The binder covered a mostly helical face of a bacterial SirA family protein, where nonpolar side chains lay among charged ones, together with two adjoining loops. All structures were computed, and each effect reported here reflects a model's assessment of the interface rather than a measurement.

Target sequence: MSETFPEHWEFDDEFDGGEETCGRVIINLYTYLKPMPPGYRILLISKDPAAPYEFPAWCRMTGNALLDMSHPYYLVEYKPQLKKE

Starting 92-residue minibinder: LSELIDLALEFIDEVLEKEKYKDPDAFIRAHDRFDRKRRERGLSMAEIYERLGKGAEKYVDAIVMVVQGGDPEKIKEYLEELRRKLREAKAQ

This is the structural model for those sequences.
Amino acid sequence: MSETFPEHWEFDDEFDGGEETCGRVIINLYTYLKPMPPGYRILLISKDPAAPYEFPAWCRMTGNALLDMSHPYYLVEYKPQLKKE
Amino acid sequence: LSELIDLALEFIDEVLEKEKYKDPDAFIRAHDRFDRKRRERGLSMAEIYERLGKGAEKYVDAIVMVVQGGDPEKIKEYLEELRRKLREAKAQ
Repeated sequence: MSETFPEHWEFDDEFDGGEETCGRVIINLYTYLKPMPPGYRILLISKDPAAPYEFPAWCRMTGNALLDMSHPYYLVEYKPQLKKE
Repeated sequence: LSELIDLALEFIDEVLEKEKYKDPDAFIRAHDRFDRKRRERGLSMAEIYERLGKGAEKYVDAIVMVVQGGDPEKIKEYLEELRRKLREAKAQ
């Protein structure tokens, strides 16, 4: 199956969720992204079957841009100025 | 699925009853217990999303609101809605 990410994706760093649940990954991502500049891109990696549901929802709630996704890979751009409540 | 719903309801009931939506650290500790219990049993939130659809995204909404220091009353509202949907699904 597709165990690799698309070659044309451009990102600044990888964030590997490993075996953690998406809920815990989201908590960790808040701390990880906080010092990063707007526009910082990450390759978010999660094999959790819930990831296709949870990371799009996370982006919607935070205002971060989900630029593309191909489970288990998610290309996210940090946009802290677009927070929603 | 029934076991996952029971665990999720246990988490939500704890947070609502003890007002842990007002205390991010308490919320996160309760959530980590839920995560640990379901991982030990091989249960994934995917099953809840597949059963409840978009309404189950309130779970993510609550977590994001907690980590961002958002309004506790909104967190409570999201969890109450999720609890209602889970109870409906369990009754089937």

Each round made substitutions in the parent sequence, the best binder design up to that point.

## Round 1

Asp32Glu+Arg38Thr+Met45Tyr replaced a salt bridge partner of target Arg24, an arginine against target Thr21 and a methionine grazing target Ala50 and Glu54. Introducing them decreased predicted affinity.

The binder shifted. Tyr45 hydrogen-bonded to target Asp48, but Thr38 lost contact and binder Asp35 lost its hydrogen bond to target Thr21. Glu32 kept the bridge but lay near target Glu20, possibly adding repulsion.

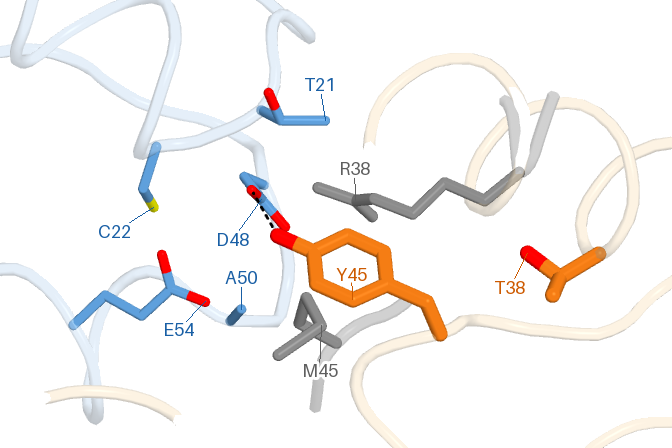
Met45Tyr and Arg38Thr near target Thr21, Asp48 and Ala50, with old side chains gray, new ones orange and target residues blue. Dashes in these pictures mark polar contacts in a single prediction; only those that persist from model to model count as bonds in the text.

## Round 2

Met45Gly+Ala46Trp+Tyr59Lys changed the same methionine, an alanine against target Pro49 and Ala50, and a tyrosine against target Glu54. The modelled binding outlook was likely negative.

Lys59 formed a salt bridge with target Glu54, and Trp46 traded target Ala50 for Tyr53. Glycine may have loosened the binder's third helix.

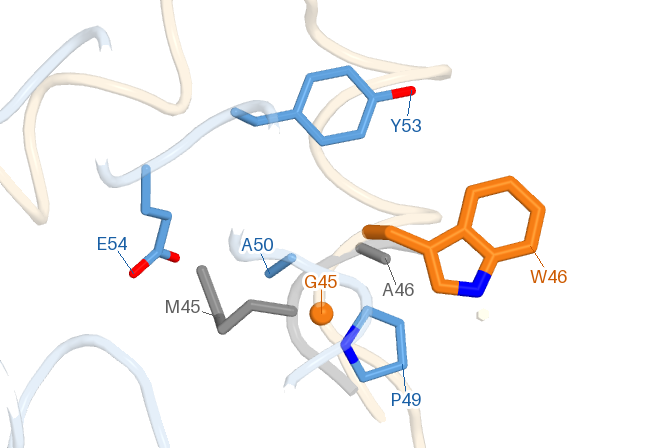
Ala46Trp and Met45Gly beside target Pro49, Ala50, Tyr53 and Glu54.

## Round 3

Tried Tyr49Glu+Glu50Asp+Tyr59Trp. Tyr49 had covered target Ala50, Tyr53 and Glu54, hydrogen-bonding to the last; Glu50 had brushed target Tyr53, and Tyr59 had met target Glu54. Binding dropped sharply, per the model.

The binder could not be placed reliably. Swapping a ring for a carboxylate beside target Glu54 plausibly turned packing into repulsion.

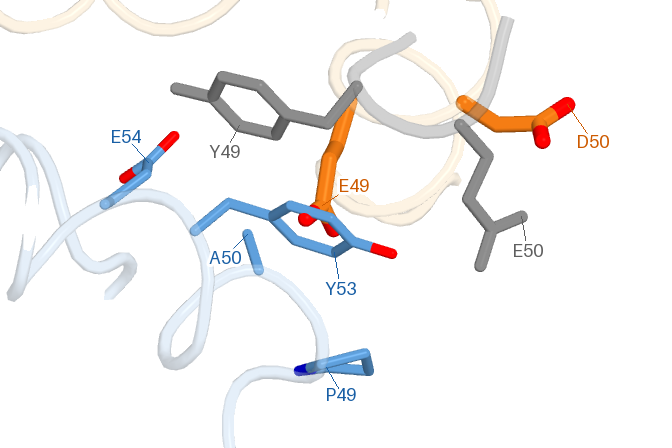
Tyr49Glu and Glu50Asp laid onto the parent's pose, near target Ala50, Tyr53 and Glu54.

## Round 4

Asp35Ser+Val60Pro replaced an aspartate hydrogen-bonded to target Thr21 and a valine nestled among target Glu54, Ala57 and Trp58. Introducing the pair lowered computed affinity.

Ser35 touched the threonine without that bond, Pro60 reached only target Ala57, and binder Glu57 lost its salt bridge to target Arg60. Proline may have distorted the binder's fourth helix.

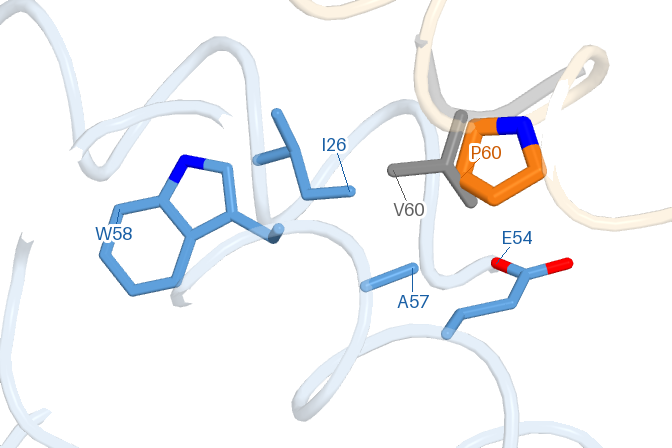
Val60Pro with target Ile26, Glu54, Ala57 and Trp58.

## Round 5

His31Leu+Met65Arg changed a histidine resting on target Gly23 and a methionine just reaching target Met61. The predicted binding outlook was strongly negative.

No dependable complex emerged, so contacts could not explain the loss. A charge beside nonpolar target Met61 was one possible cause.

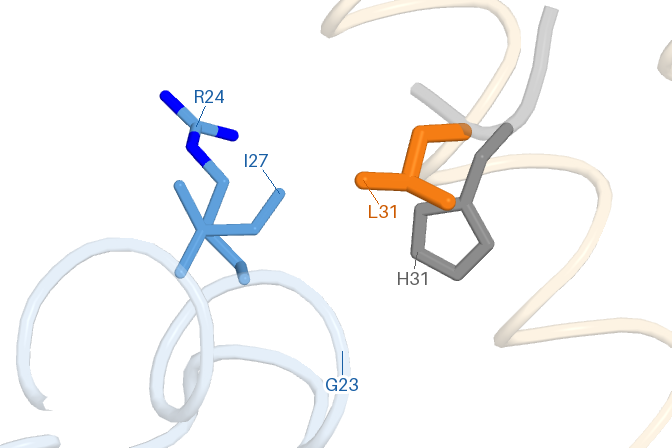
His31Leu with target Gly23, Arg24 and Ile27.

## Round 6

Tried Pro24Gln+Ala30Phe+Asp61Glu. Only Asp61 had made lasting contacts, pairing with target Arg60 and touching target Met61. Modelled binding dropped.

Glu61 stayed against the methionine but lost the salt bridge. That may have been the cost, though the other substitutions could have acted indirectly.

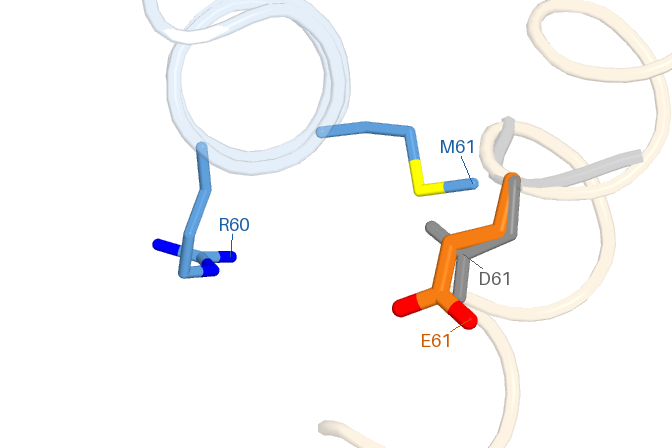
Asp61Glu beside target Arg60 and Met61.

## Round 7

His31Phe+Asp61Phe+Val67Thr altered the histidine on target Gly23, the aspartate paired with target Arg60, and a valine against target Ile27 and Tyr30. Introducing them increased predicted affinity, and the variant became the parent sequence.

Phe31 spread across target Gly23, Arg24 and Ile27, Phe61 covered target Ala57 and Met61, and Thr67 kept the valine's partners. Broader nonpolar packing probably outweighed the lost salt bridge, although no substitution was tested alone.

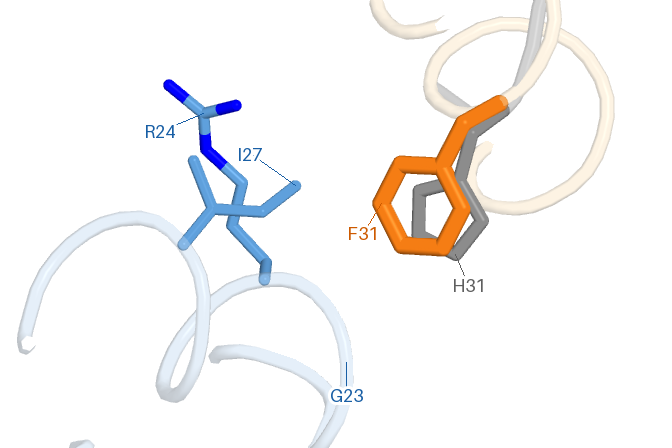
His31Phe with target Gly23, Arg24 and Ile27.

## Round 8

Asp32Glu+Phe61Glu lengthened the partner of target Arg24 and removed the ring over target Ala57 and Met61. The computed binding outlook was strongly negative.

Glu32 retained the salt bridge, Glu61 touched only target Met61, and binder Tyr78 lost contact with that methionine. An acid seemed a poor cover for this nonpolar patch.

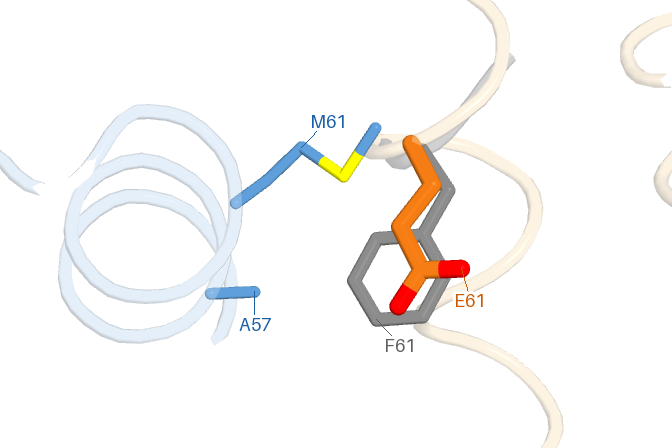
Phe61Glu beside target Ala57 and Met61.

## Round 9

Tried Asp35Arg+Val64Tyr. Asp35 had hydrogen-bonded to target Thr21, and Val64 had sat against target Trp58, Met61 and Thr62. Predicted binding fell steeply.

Arg35 merely skimmed target Glu20 and Arg24, binder Arg38 left target Thr21, and Tyr64 lost target Trp58. A weaker hold on the loop and excess bulk at binder position 64 may both have contributed.

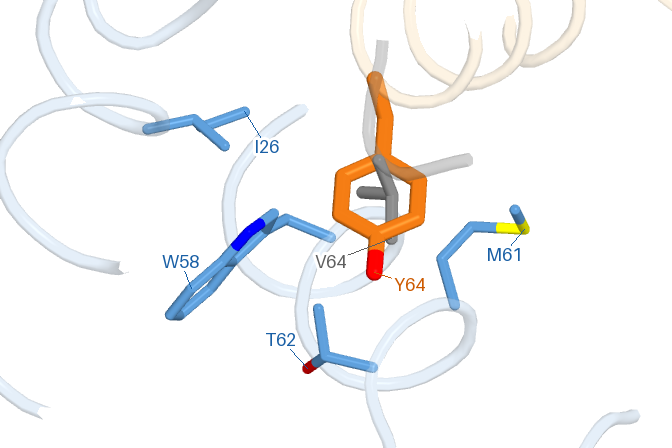
Val64Tyr among target Ile26, Trp58, Met61 and Thr62.

## Round 10

Arg38Val+Tyr59His+Val60Ile changed the arginine on target Thr21, the tyrosine on target Glu54 and the valine among target Glu54, Ala57 and Trp58. Introducing them reduced expected affinity.

His59 hydrogen-bonded to target Glu54 and Ile60 additionally reached target Ile26, but Val38 disengaged. Binder Phe31, Tyr49 and Tyr78 also lost some packing, suggesting that local gains came at the expense of the wider fit.

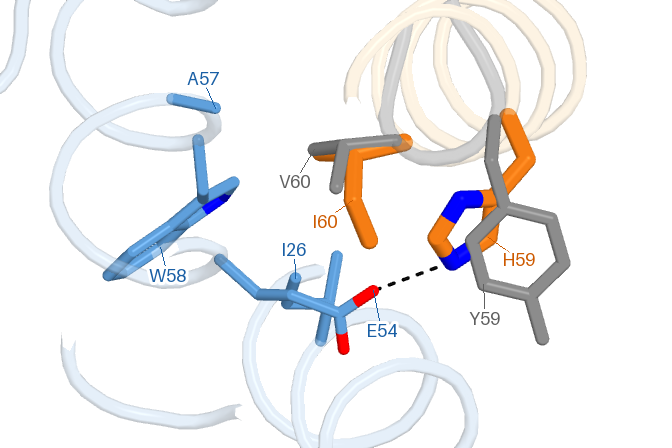
Val60Ile and Tyr59His with target Ile26, Glu54, Ala57 and Trp58.

## Round 11

Leu1Pro+Glu50Arg replaced a terminal leucine with no stable contact and a glutamate lying against target Tyr53. The predicted binding outlook was likely positive, and both substitutions entered the parent sequence.

Pro1 remained unengaged and Arg50 only brushed the tyrosine, so the contacts did not explain the gain.

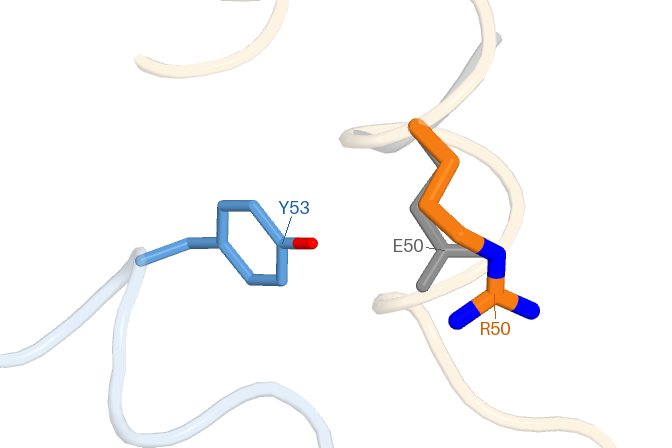
Glu50Arg beside target Tyr53.

## Round 12

Tried Ile28Val+Asp35Leu+Met45Leu. Ile28 had grazed target Arg24, Asp35 had hydrogen-bonded to target Thr21, and Met45 had skimmed target Ala50 and Glu54. Binding dropped heavily in the model.

The binder's placement became uncertain. Leucine's side chain could not replace the aspartate's hydrogen bond, which may have been part of the cause.

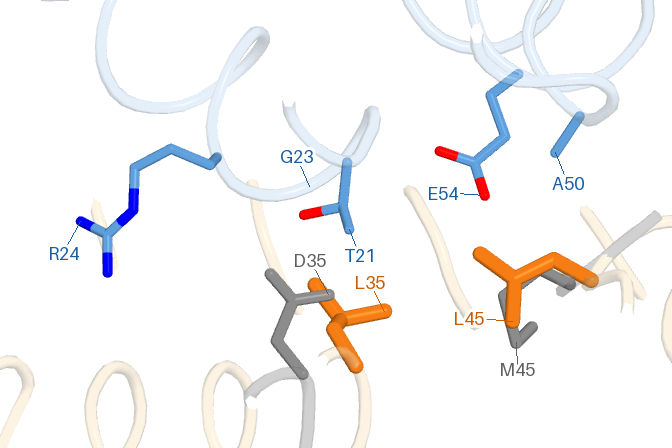
Asp35Leu and Met45Leu near target Thr21, Arg24, Ala50 and Glu54.

## Round 13

Arg50Glu+Phe61Asp+Thr67Val restored starting residues at positions facing, respectively, target Tyr53, target Ala57 and Met61, and target Ile27 and Tyr30. Introducing these reversions greatly decreased predicted affinity.

The model settled on no trustworthy arrangement. As in round 8, an acid had replaced binder Phe61, making loss of that ring a reasonable suspect.

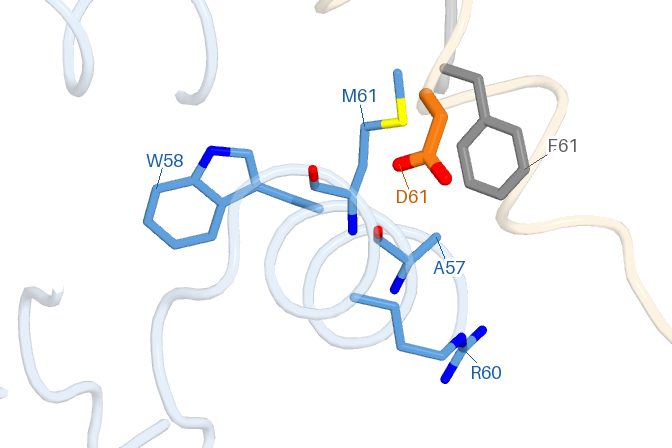
Phe61Asp laid onto the parent's pose, with target Ala57, Trp58, Arg60 and Met61.

## Round 14

Asp35Val+Met45Trp+Lys54Tyr replaced the hydrogen bond partner of target Thr21, the methionine grazing target Ala50 and Glu54, and a lysine without a regular partner. The modelled binding outlook was strongly negative.

Val35 met the threonine without hydrogen bonding, and neither new ring added contacts. Binder Arg38 and Phe31 lost target Thr21 and Arg24, respectively. The missing aspartate again seemed a likely contributor.

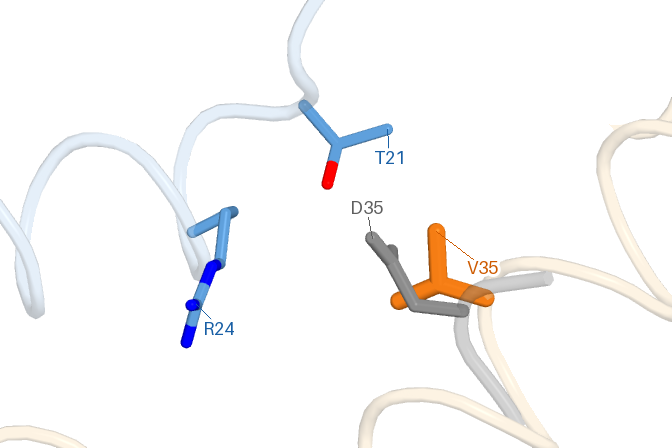
Asp35Val with target Thr21 and Arg24.

## Round 15

Tried Tyr49Phe+Val60Lys+Val64Arg. Tyr49 had hydrogen-bonded to target Glu54, while the valines together had covered target Glu54, Ala57, Trp58, Met61 and Thr62. Computed binding fell sharply.

No reliable binding mode remained. Long, charged side chains probably fitted poorly in the valines' largely nonpolar sites, and phenylalanine lacked the tyrosine's hydroxyl.

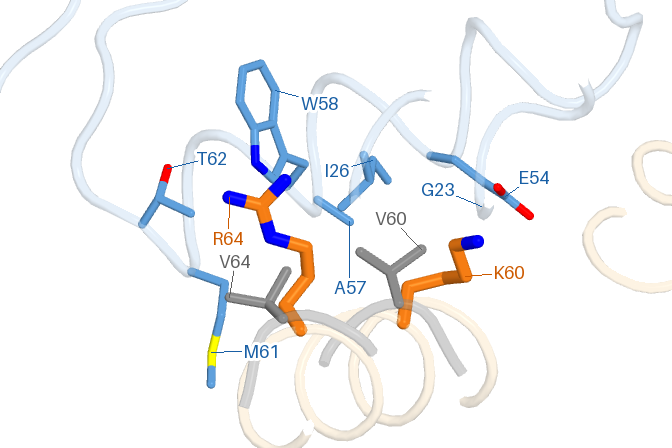
Val60Lys and Val64Arg laid onto the parent's pose, near target Glu54, Ala57, Trp58, Met61 and Thr62.

## Round 16

Phe31Leu+Asp32His+Glu57Gln changed the ring over target Gly23, Arg24 and Ile27, and the acids paired with target Arg24 and Arg60. Introducing them left predicted affinity about unchanged, and the parent sequence was retained.

Leu31 only grazed target Ile27, His32 leaned on target Arg24, and Gln57 hydrogen-bonded to target Arg60. Binder Ile28 picked up target Ile27 as binder Ile63 moved to target Ile26, a repacking that may have offset the losses.

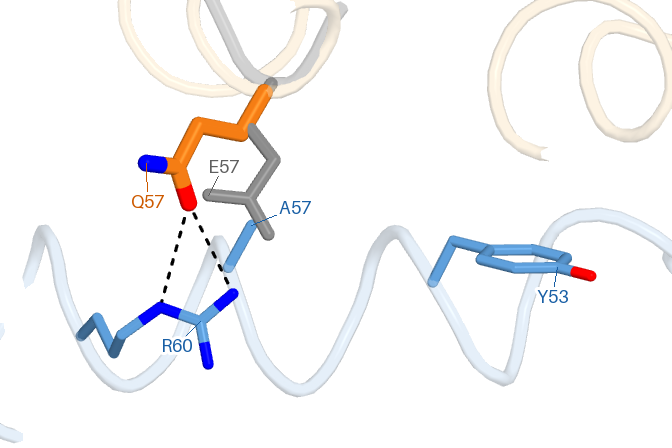
Glu57Gln with target Tyr53, Ala57 and Arg60.

## Round 17

Arg39Lys+Met65Leu+Gln68Glu altered residues resting on target Thr21, Met61 and Tyr30, respectively. The predicted binding outlook was likely positive, and all three were carried forward.

Each kept its partner, and Lys39 added a hydrogen bond to the backbone of target Glu19. That may have steadied the loop contact, but the individual contributions could not be separated.

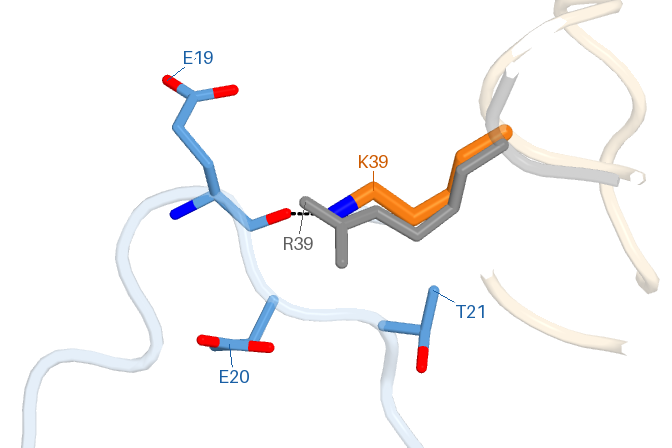
Arg39Lys beside target Glu19, Glu20 and Thr21.

## Final design

The round 17 variant was the best overall, with predicted binding far better than the start. It carried Leu1Pro+His31Phe+Arg39Lys+Glu50Arg+Asp61Phe+Met65Leu+Val67Thr+Gln68Glu, and its interface was modelled with confidence.

Final sequence: PSELIDLALEFIDEVLEKEKYKDPDAFIRAFDRFDRKRKERGLSMAEIYRRLGKGAEKYVFAIVLVTEGGDPEKIKEYLEELRRKLREAKAQ

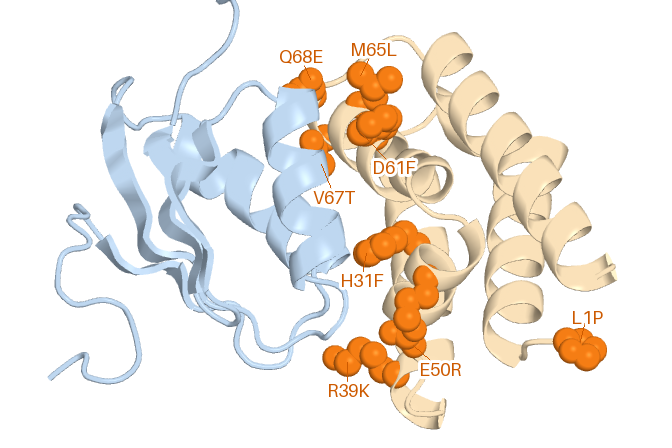
The whole final complex, with the target pale blue, the binder pale orange and side chains that differ from the start as orange spheres.

The predictions favored a nonpolar center, with compact binder Val60 and Val64 and aromatic Phe61 covering the patch around target Ala57, Trp58 and Met61. Binder Phe31 suited the surface around target Gly23 and Ile27, although leucine was tolerated in one combination. Around this center, they favored hydrogen bonds from binder Asp35 to target Thr21, from binder Tyr49 to target Glu54, and possibly from binder Lys39 to the backbone of target Glu19. The salt bridges from binder Asp32 and Glu57 to the target's arginines appeared more replaceable.

Because substitutions always came in groups, the cautions remained inferences. The predictions argued against acids at binder position 61, larger or charged side chains at 60 and 64, proline at 60, and replacing Asp35 or Tyr49. New contacts were generally not worth disturbing this existing fit.